# Recognition of the Prp31 Nop domain by an antibody Fv

The starting design is an antibody Fv whose heavy chain (HC) and light chain (LC) lie across a largely helical face of its target, the Nop domain of the U4/U6 small nuclear ribonucleoprotein Prp31 from Xenopus laevis. Nothing here is measured: the structures and all effects on binding are computed predictions.

Target sequence: IAPNLSIIVGASTAAKIMGIAGGLTNLSKMPACNVMLLGAQRKTLTGFSSTSVLPHTGYIYHSEIVQSLPSDLHRKAARLVSAKCTLASRVDSFHENPEGKIGYDLKEEIERKFDKWQE

Starting design: VH: EVQLVQSGAEVKKPGESLKISCKGSGYSFTSYSIGWVRQMPGKGLEWMGIIKLGKSDIRYSPSFQGQVTISADKSITTAYLQWSSLKASDTAMYYCARGIPPLGLDYWGQGTLVTVSS VL: DIVMTQTPLSSPVTLGQPASISCRSSQSLVDKLGFTLLSWLQQRPGQPPRLLIYDAFNQASGVPDRFSGSGAGTDFTLKISRVEAEDVGVYYCMQFFELPYTFGGGTKVEIK

The two are predicted to dock like this:
Amino acid sequence: IAPNLSIIVGASTAAKIMGIAGGLTNLSKMPACNVMLLGAQRKTLTGFSSTSVLPHTGYIYHSEIVQSLPSDLHRKAARLVSAKCTLASRVDSFHENPEGKIGYDLKEEIERKFDKWQE
Amino acid sequence: EVQLVQSGAEVKKPGESLKISCKGSGYSFTSYSIGWVRQMPGKGLEWMGIIKLGKSDIRYSPSFQGQVTISADKSITTAYLQWSSLKASDTAMYYCARGIPPLGLDYWGQGTLVTVSS
Amino acid sequence: DIVMTQTPLSSPVTLGQPASISCRSSQSLVDKLGFTLLSWLQQRPGQPPRLLIYDAFNQASGVPDRFSGSGAGTDFTLKISRVEAEDVGVYYCMQFFELPYTFGGGTKVEIK
């Protein structure tokens, strides 16, 4: 249903961020910084014995594409991936690229940047 | 890497024909559009027209309708801008730019300077 | 045709200080889905234009955080929070709401 978005972050992460945003159209209207925070846990309610959650980390931060990098690059990667997800969701919301070819182009851009960061 | 590489500068006389090119690489060419933009010396930007490469849908600015021809050859990922008879007033820088239909023009070529003088 | 009016024509700015560029359209650029079809472009001296902002608010790839867009309906602003030497150039707004697509007249940002 969102082929370009799904190519970038995978079907599971795409479904999660679309779900919490209230659908693809709502997601496509969000700034990238808000998209990056989708699924982020509030820091309250930690007065119990529970697992700590890193502040300001959402579904994209925890996606395979981001987590494949060393941990010191995770926030930088999440920002880049979120920006590309905003663009991909915009394209998907108009049904302009059903084969996902724009999504592949965007993922390739992401991967080239990741390689450059690790030189 | 996404690149739009335009053909080289041209020096022409009034009445001559000209076809300049814009070659896209590093992306799925037919999934996007190519727009053409004129910039006269010392002036701003003027939208000339656009070709949606998936359906070969071509739209012109009224100011350029009948003055130029926009076309493409998908097999070599190249868009073209063409004049049948140049005028001195066609002297300008001509840019091609890649369009994502709902979002605008994201990657631009380096420009082709066209000089038309006697 | 939608007329795009930019002000100022020239904006000399001290390095490290903010710059603000205005663009006004002759009609609303908001489509029926609620998207604002306005882009901001930067043209450095001797270079082709470069996309900075799309949908009035969203930064394009590789654009520094100091560039931000805002606006509603017909009135739009591009802000540079702290101008750097590399920001010298001419800035254009462009509408994609209806054909023919049109540009503003440009705003020159220069270091004083």

Numbering is sequential along each chain and follows no antibody scheme. Binder residues carry the prefix HC or LC, and unprefixed residues belong to the target.

At the centre, CDR-H3 lays HC Ile100, HC Pro102 and HC Leu103 along the helix bearing Leu87, Arg90 and Phe94. LC Asp55 forms a salt bridge with Arg90, while LC Phe35 rests among Ser28, Lys29, Arg90 and Phe94. On one flank, HC Tyr32 leans on Ile102 and hydrogen-bonds to Asp105. On the other, LC Ser61 hydrogen-bonds to Lys84. Each variant is made from and compared with the parent sequence, meaning the best design so far.

## HC P101L + LC L37M + LC N58T

Together, HC P101L + LC L37M + LC N58T are predicted to be harmless but no improvement, so the parent sequence stands. LC Met37 reaches Phe94, and LC Thr58 makes a hydrogen bond to Arg90 where asparagine had only glancing contacts. HC Leu101 merely brushes Glu96, as proline did, and LC Phe35 loses contact with Lys29. The gains and the loss may offset one another.

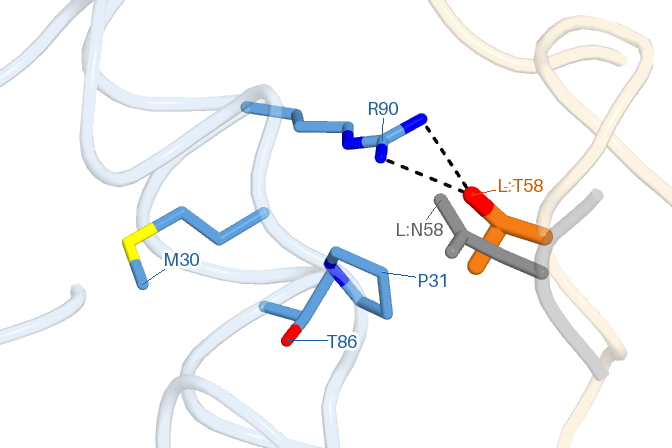
LC N58T beside Met30, Pro31, Thr86 and Arg90, with the old side chain gray, the new one orange and target residues blue. The close-ups each come from a single predicted structure, whose polar contacts are dashed; a bond that most other predictions lack is treated as absent in the text.

## HC Y27N + HC P102Y + HC L103D

The variant HC Y27N + HC P102Y + HC L103D is predicted to be very harmful and is dropped. It cannot be placed reliably on the target, so its new contacts are unknown. HC Tyr27 only grazed Asp105, but HC Pro102 lay against Phe94, and HC Leu103 against Leu87 and Arg90. A bulky ring and a carboxylate may suit this largely nonpolar patch poorly, although neither change is tested alone.

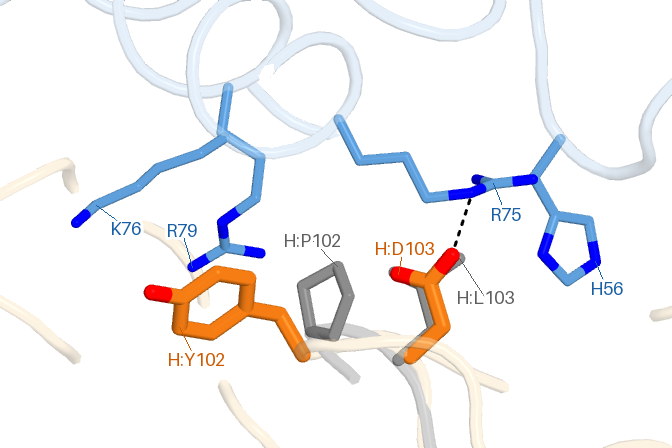
HC L103D and HC P102Y with His56, Arg75, Lys76 and Arg79, the old binder overlaid on the new pose.

## HC P102A + LC L37F + LC N58L

Combining HC P102A + LC L37F + LC N58L is predicted to be helpful, and this variant becomes the parent sequence. Where proline touched Phe94, HC Ala102 settles against Arg90 and Val91 and hydrogen-bonds to Arg90 through its backbone. Removing the proline ring plausibly lets the loop fit the helix more closely.

Phe94 is now met by LC Phe37 and HC Pro101, and LC Leu58 turns a marginal contact with Pro31 into nonpolar packing. LC Tyr54 gains contact with Arg90 as HC Leu103 gives it up. The benefit belongs to the three changes jointly.

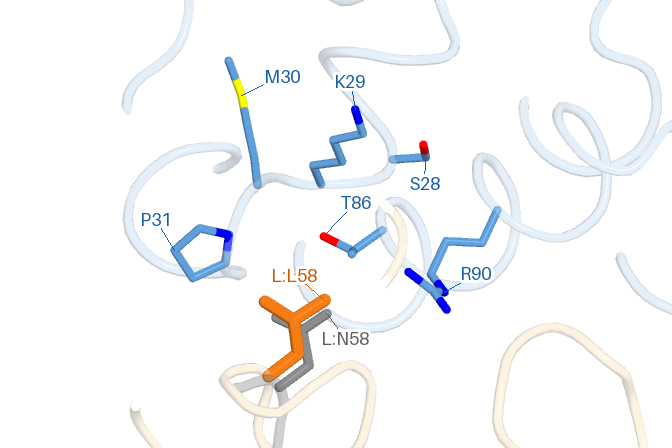
LC N58L with Ser28, Lys29, Met30, Pro31, Thr86 and Arg90.

## HC Y32F

On its own, HC Y32F is predicted to be very harmful, and tyrosine stays. In the parent sequence, its ring lies against Ile102 and Asp105, and it hydrogen-bonds to Asp105. Phenylalanine lacks only the hydroxyl, yet the variant has no dependable binding pose. This suggests that a polar tip matters on a ring lying so near a carboxylate.

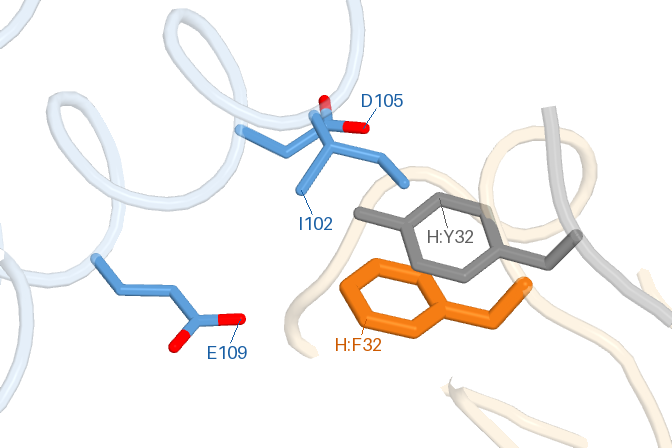
HC Y32F with Ile102, Asp105 and Glu109.

## HC A102R + HC L103F + LC D55E

A harmful effect is predicted for HC A102R + HC L103F + LC D55E, which is not kept. HC Arg102 retains the backbone bond to Arg90 and gains Phe94 and a salt bridge to Glu96, but loses alanine's close fit against Arg90 and Val91. HC Phe103 extends from Leu87 onto Arg90, and LC Glu55 preserves the salt bridge. Meanwhile LC Phe35 and LC Tyr54 both leave Arg90. Three larger side chains may disturb the packing around this arginine more than a new ion pair can repay.

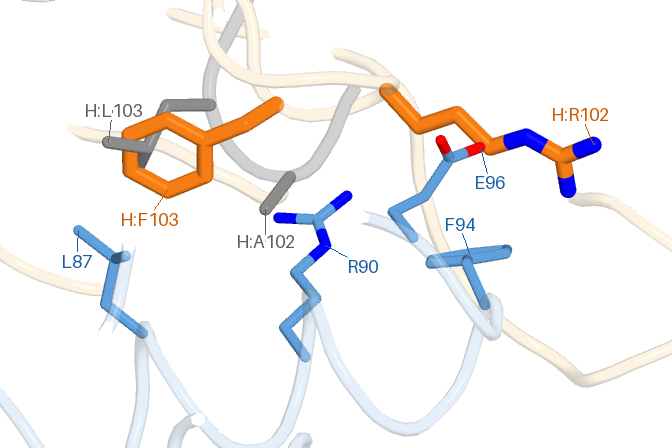
HC A102R and HC L103F with Leu87, Arg90, Phe94 and Glu96, the old binder overlaid on the new pose.

## HC S28E

The single change HC S28E is predicted to be probably harmful and is set aside. Glutamate keeps serine's backbone hydrogen bond to Asp105 and adds contact with Lys101 and Asp105, but it brings two negative charges close together. That repulsion may be the cost. The bond between LC Ser61 and Lys84 also disappears.

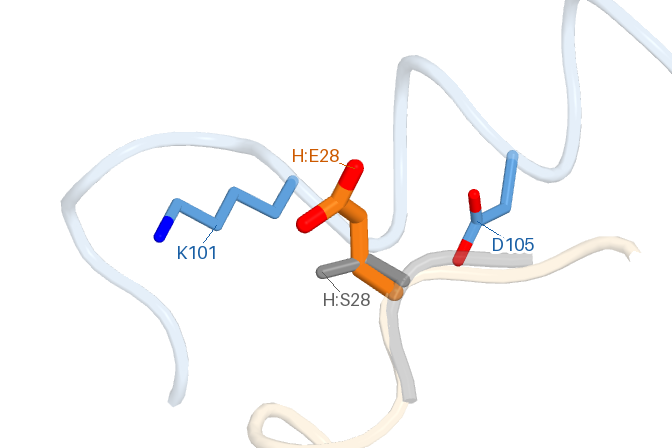
HC S28E with Lys101 and Asp105.

## HC P101L + LC L33K + LC F96H

The set HC P101L + LC L33K + LC F96H is predicted to be helpful and is carried forward. HC Leu101 stays against Phe94, and both it and HC Ala102 now form backbone hydrogen bonds to Glu96. Unlike proline, leucine has an amide hydrogen to offer a carboxylate. LC Lys33 keeps the backbone bond to Lys29 and adds a bond to the backbone of Ser93, while LC position 96 makes no lasting contact before or after.

The bonds to Glu96 are a plausible explanation. However, HC P101L did not produce them in the earlier variant that still had HC Pro102, so its effect may depend on its neighbour.

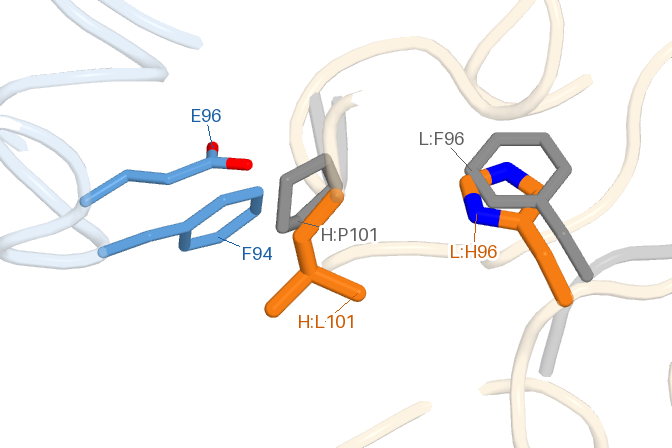
HC P101L and LC F96H with Phe94 and Glu96.

## HC L103A

Made alone, HC L103A is predicted to be helpful, and it joins the parent sequence. Leucine lay against Leu87, which alanine scarcely reaches, and LC Tyr54 now takes up that contact. The smaller residue may leave room for the light chain to seat against the helix. The bond from LC Lys33 to Ser93 is lost, which suggests that it is dispensable.

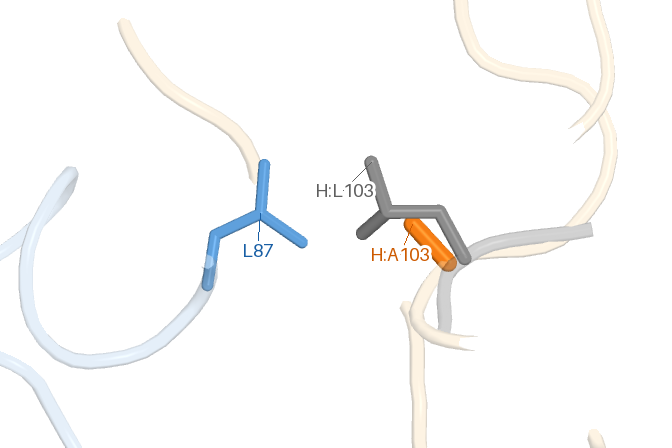
HC L103A with Leu87.

## LC A60G

The change LC A60G is predicted to be harmless, with no gain to justify keeping it. Neither alanine nor glycine engages the target consistently here. LC Phe35 picks up contact with Arg90, to no evident effect.

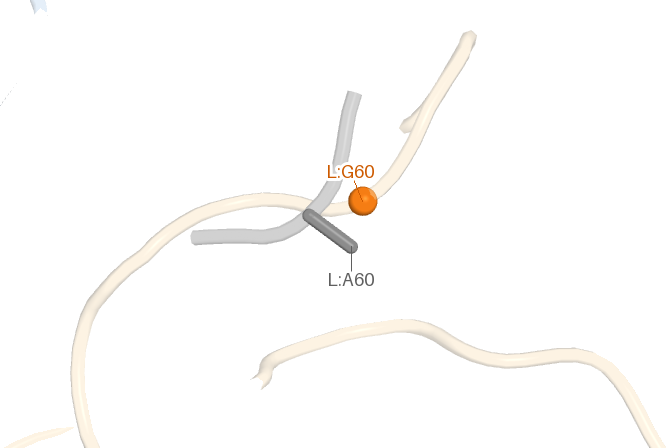
LC A60G, with no target residue near enough to be drawn.

## HC L101Y + LC F35Y + LC Y54T

Taken together, HC L101Y + LC F35Y + LC Y54T are predicted to be harmful, and the parent sequence is retained. HC Tyr101 reproduces leucine's contacts, and LC Tyr35 adds hydrogen bonds to Ser28 and Ser93. LC Thr54, however, hardly reaches Arg90, whereas tyrosine covered both Arg90 and Leu87. LC Asp55 loses its salt bridge and LC Leu58 leaves Pro31. A likely reading is that the ring of LC Tyr54 supports this whole stretch of the interface.

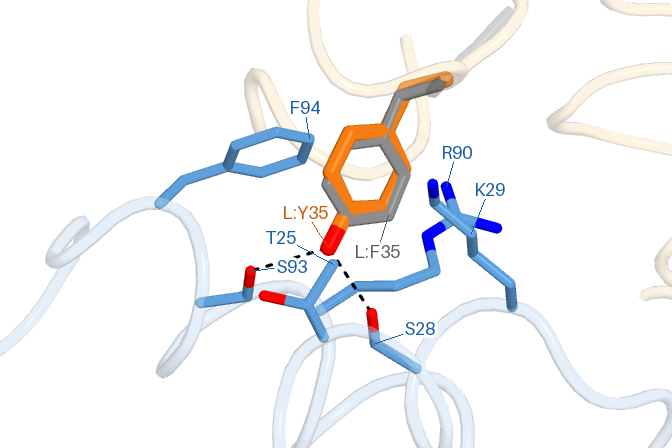
LC F35Y with Thr25, Ser28, Lys29, Arg90, Ser93 and Phe94.

## HC G26Y + HC Y32K + HC A102S

The variant HC G26Y + HC Y32K + HC A102S is predicted to be very harmful and is discarded. No trustworthy pose emerges. HC Gly26 only skimmed Arg112, whereas HC Tyr32 held Ile102 and Asp105, and HC Ala102 fitted against Arg90, Val91 and Phe94. Given the result of HC Y32F, losing the tyrosine could be enough, so little can be inferred about the other two changes.

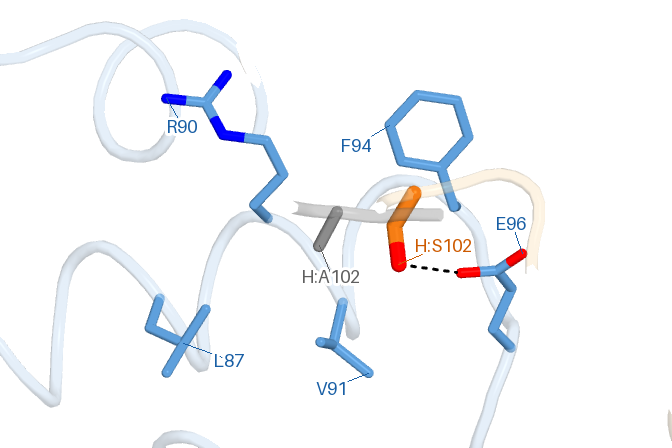
HC A102S with Leu87, Arg90, Val91, Phe94 and Glu96.

## HC S28T + HC L101I + LC F37L

With HC S28T + HC L101I + LC F37L, the predicted effect is neutral, and the parent sequence stays. HC Thr28 adds a further hydrogen bond to Asp105 and touches Lys101, without the charge that glutamate brought. HC Ile101 preserves the contact with Phe94 and the backbone bond to Glu96. LC Leu37 largely gives up Phe94, perhaps cancelling the gains.

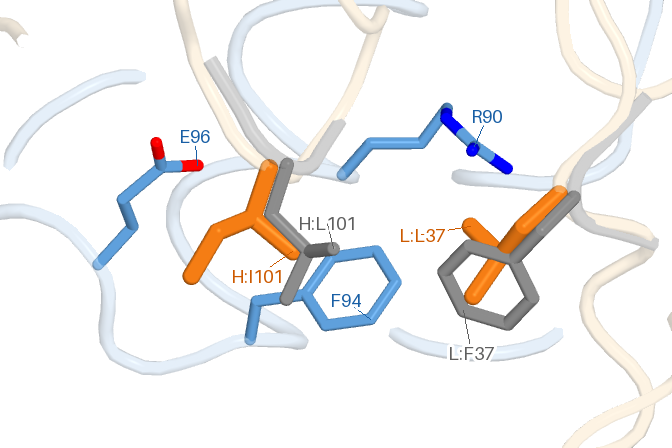
HC L101I and LC F37L with Arg90, Phe94 and Glu96.

## HC Y27N + HC L101K + LC L58I

The combination HC Y27N + HC L101K + LC L58I is predicted to be harmless but no better, and is not adopted. HC Asn27 trades ring packing against Asp105 for hydrogen bonds to Asp105 and Glu108. HC Lys101 behaves like leucine, and LC Ile58 keeps Pro31 while exchanging Arg90 for Thr86.

HC Tyr32 loses its contact with Ile102 and its bond to Asp105, so that bond alone cannot readily explain the sensitivity of the position. HC Asn27 may compensate here, along with a new salt bridge from HC Glu1 to Arg112.

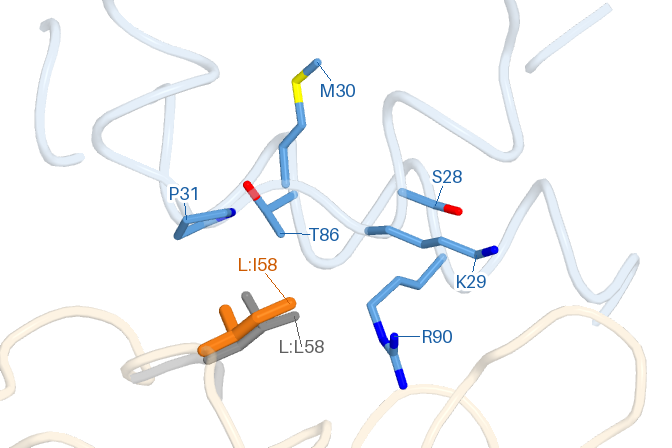
LC L58I with Ser28, Lys29, Met30, Pro31, Thr86 and Arg90.

## HC G26Q + HC A102F + LC S61W

A very harmful effect is predicted for HC G26Q + HC A102F + LC S61W, leaving the parent sequence unchanged. Each new side chain finds partners: HC Gln26 bonds to Arg112, HC Phe102 spreads onto Leu87, and LC Trp61 covers Arg79, Leu80 and Ala83. But the CDR-H3 backbone loses its hydrogen bonds to Arg90 and Glu96, and the bonds from LC Ser61 to Lys84 and from HC Tyr107 to Glu109 also go. Added bulk appears to displace polar interactions that matter more.

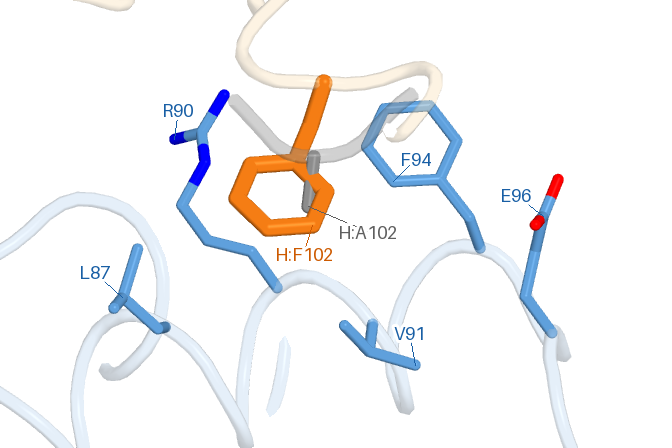
HC A102F with Leu87, Arg90, Val91, Phe94 and Glu96.

## The resulting design

The best design carries HC P101L + HC P102A + HC L103A + LC L33K + LC L37F + LC N58L + LC F96H. It is predicted to be far better than the starting design, with moderate confidence in the modelled interface.

Final design: VH: EVQLVQSGAEVKKPGESLKISCKGSGYSFTSYSIGWVRQMPGKGLEWMGIIKLGKSDIRYSPSFQGQVTISADKSITTAYLQWSSLKASDTAMYYCARGILAAGLDYWGQGTLVTVSS VL: DIVMTQTPLSSPVTLGQPASISCRSSQSLVDKKGFTFLSWLQQRPGQPPRLLIYDAFLQASGVPDRFSGSGAGTDFTLKISRVEAEDVGVYYCMQHFELPYTFGGGTKVEIK

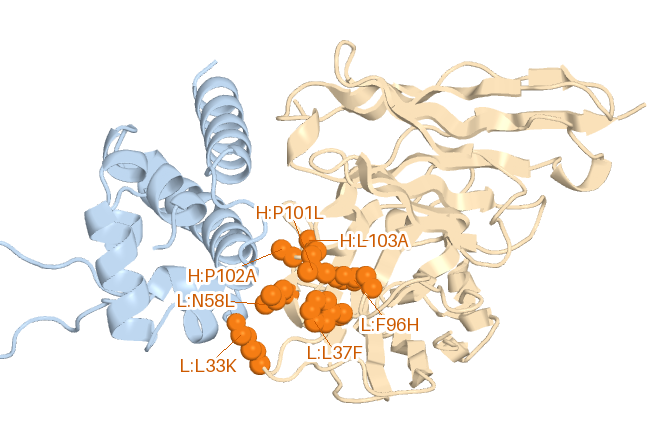
The whole final complex, with the target pale blue, the binder pale orange and side chains that differ from the start as orange spheres.

## What this target wants from a binder

The predictions favor a CDR-H3 that lies close to the target and hydrogen-bonds to Arg90 and Glu96 through its backbone. Alanine does best among the residues tried at HC positions 102 and 103, although only the latter is tested alone. HC position 101 is more permissive, with leucine, isoleucine and lysine all keeping the backbone bond.

Around this loop, the favored designs place the aromatic LC Phe35 and LC Phe37 against Phe94, LC Tyr54 over Leu87 and Arg90, and the acidic LC Asp55 opposite Arg90. An aliphatic residue at LC position 58 meets Pro31. On the flanks, they keep HC Tyr32 and a small uncharged residue at HC position 28 beside Asp105, and LC Ser61 beside Lys84.

The predictions argue against replacing HC Tyr32 and probably against a negative charge next to Asp105. With evidence only from combined changes, they also disfavor bulk at HC positions 102 and 103 and loss of the LC Tyr54 ring. Extra contacts are not expected to help when they cost the close fit around Arg90 and Glu96.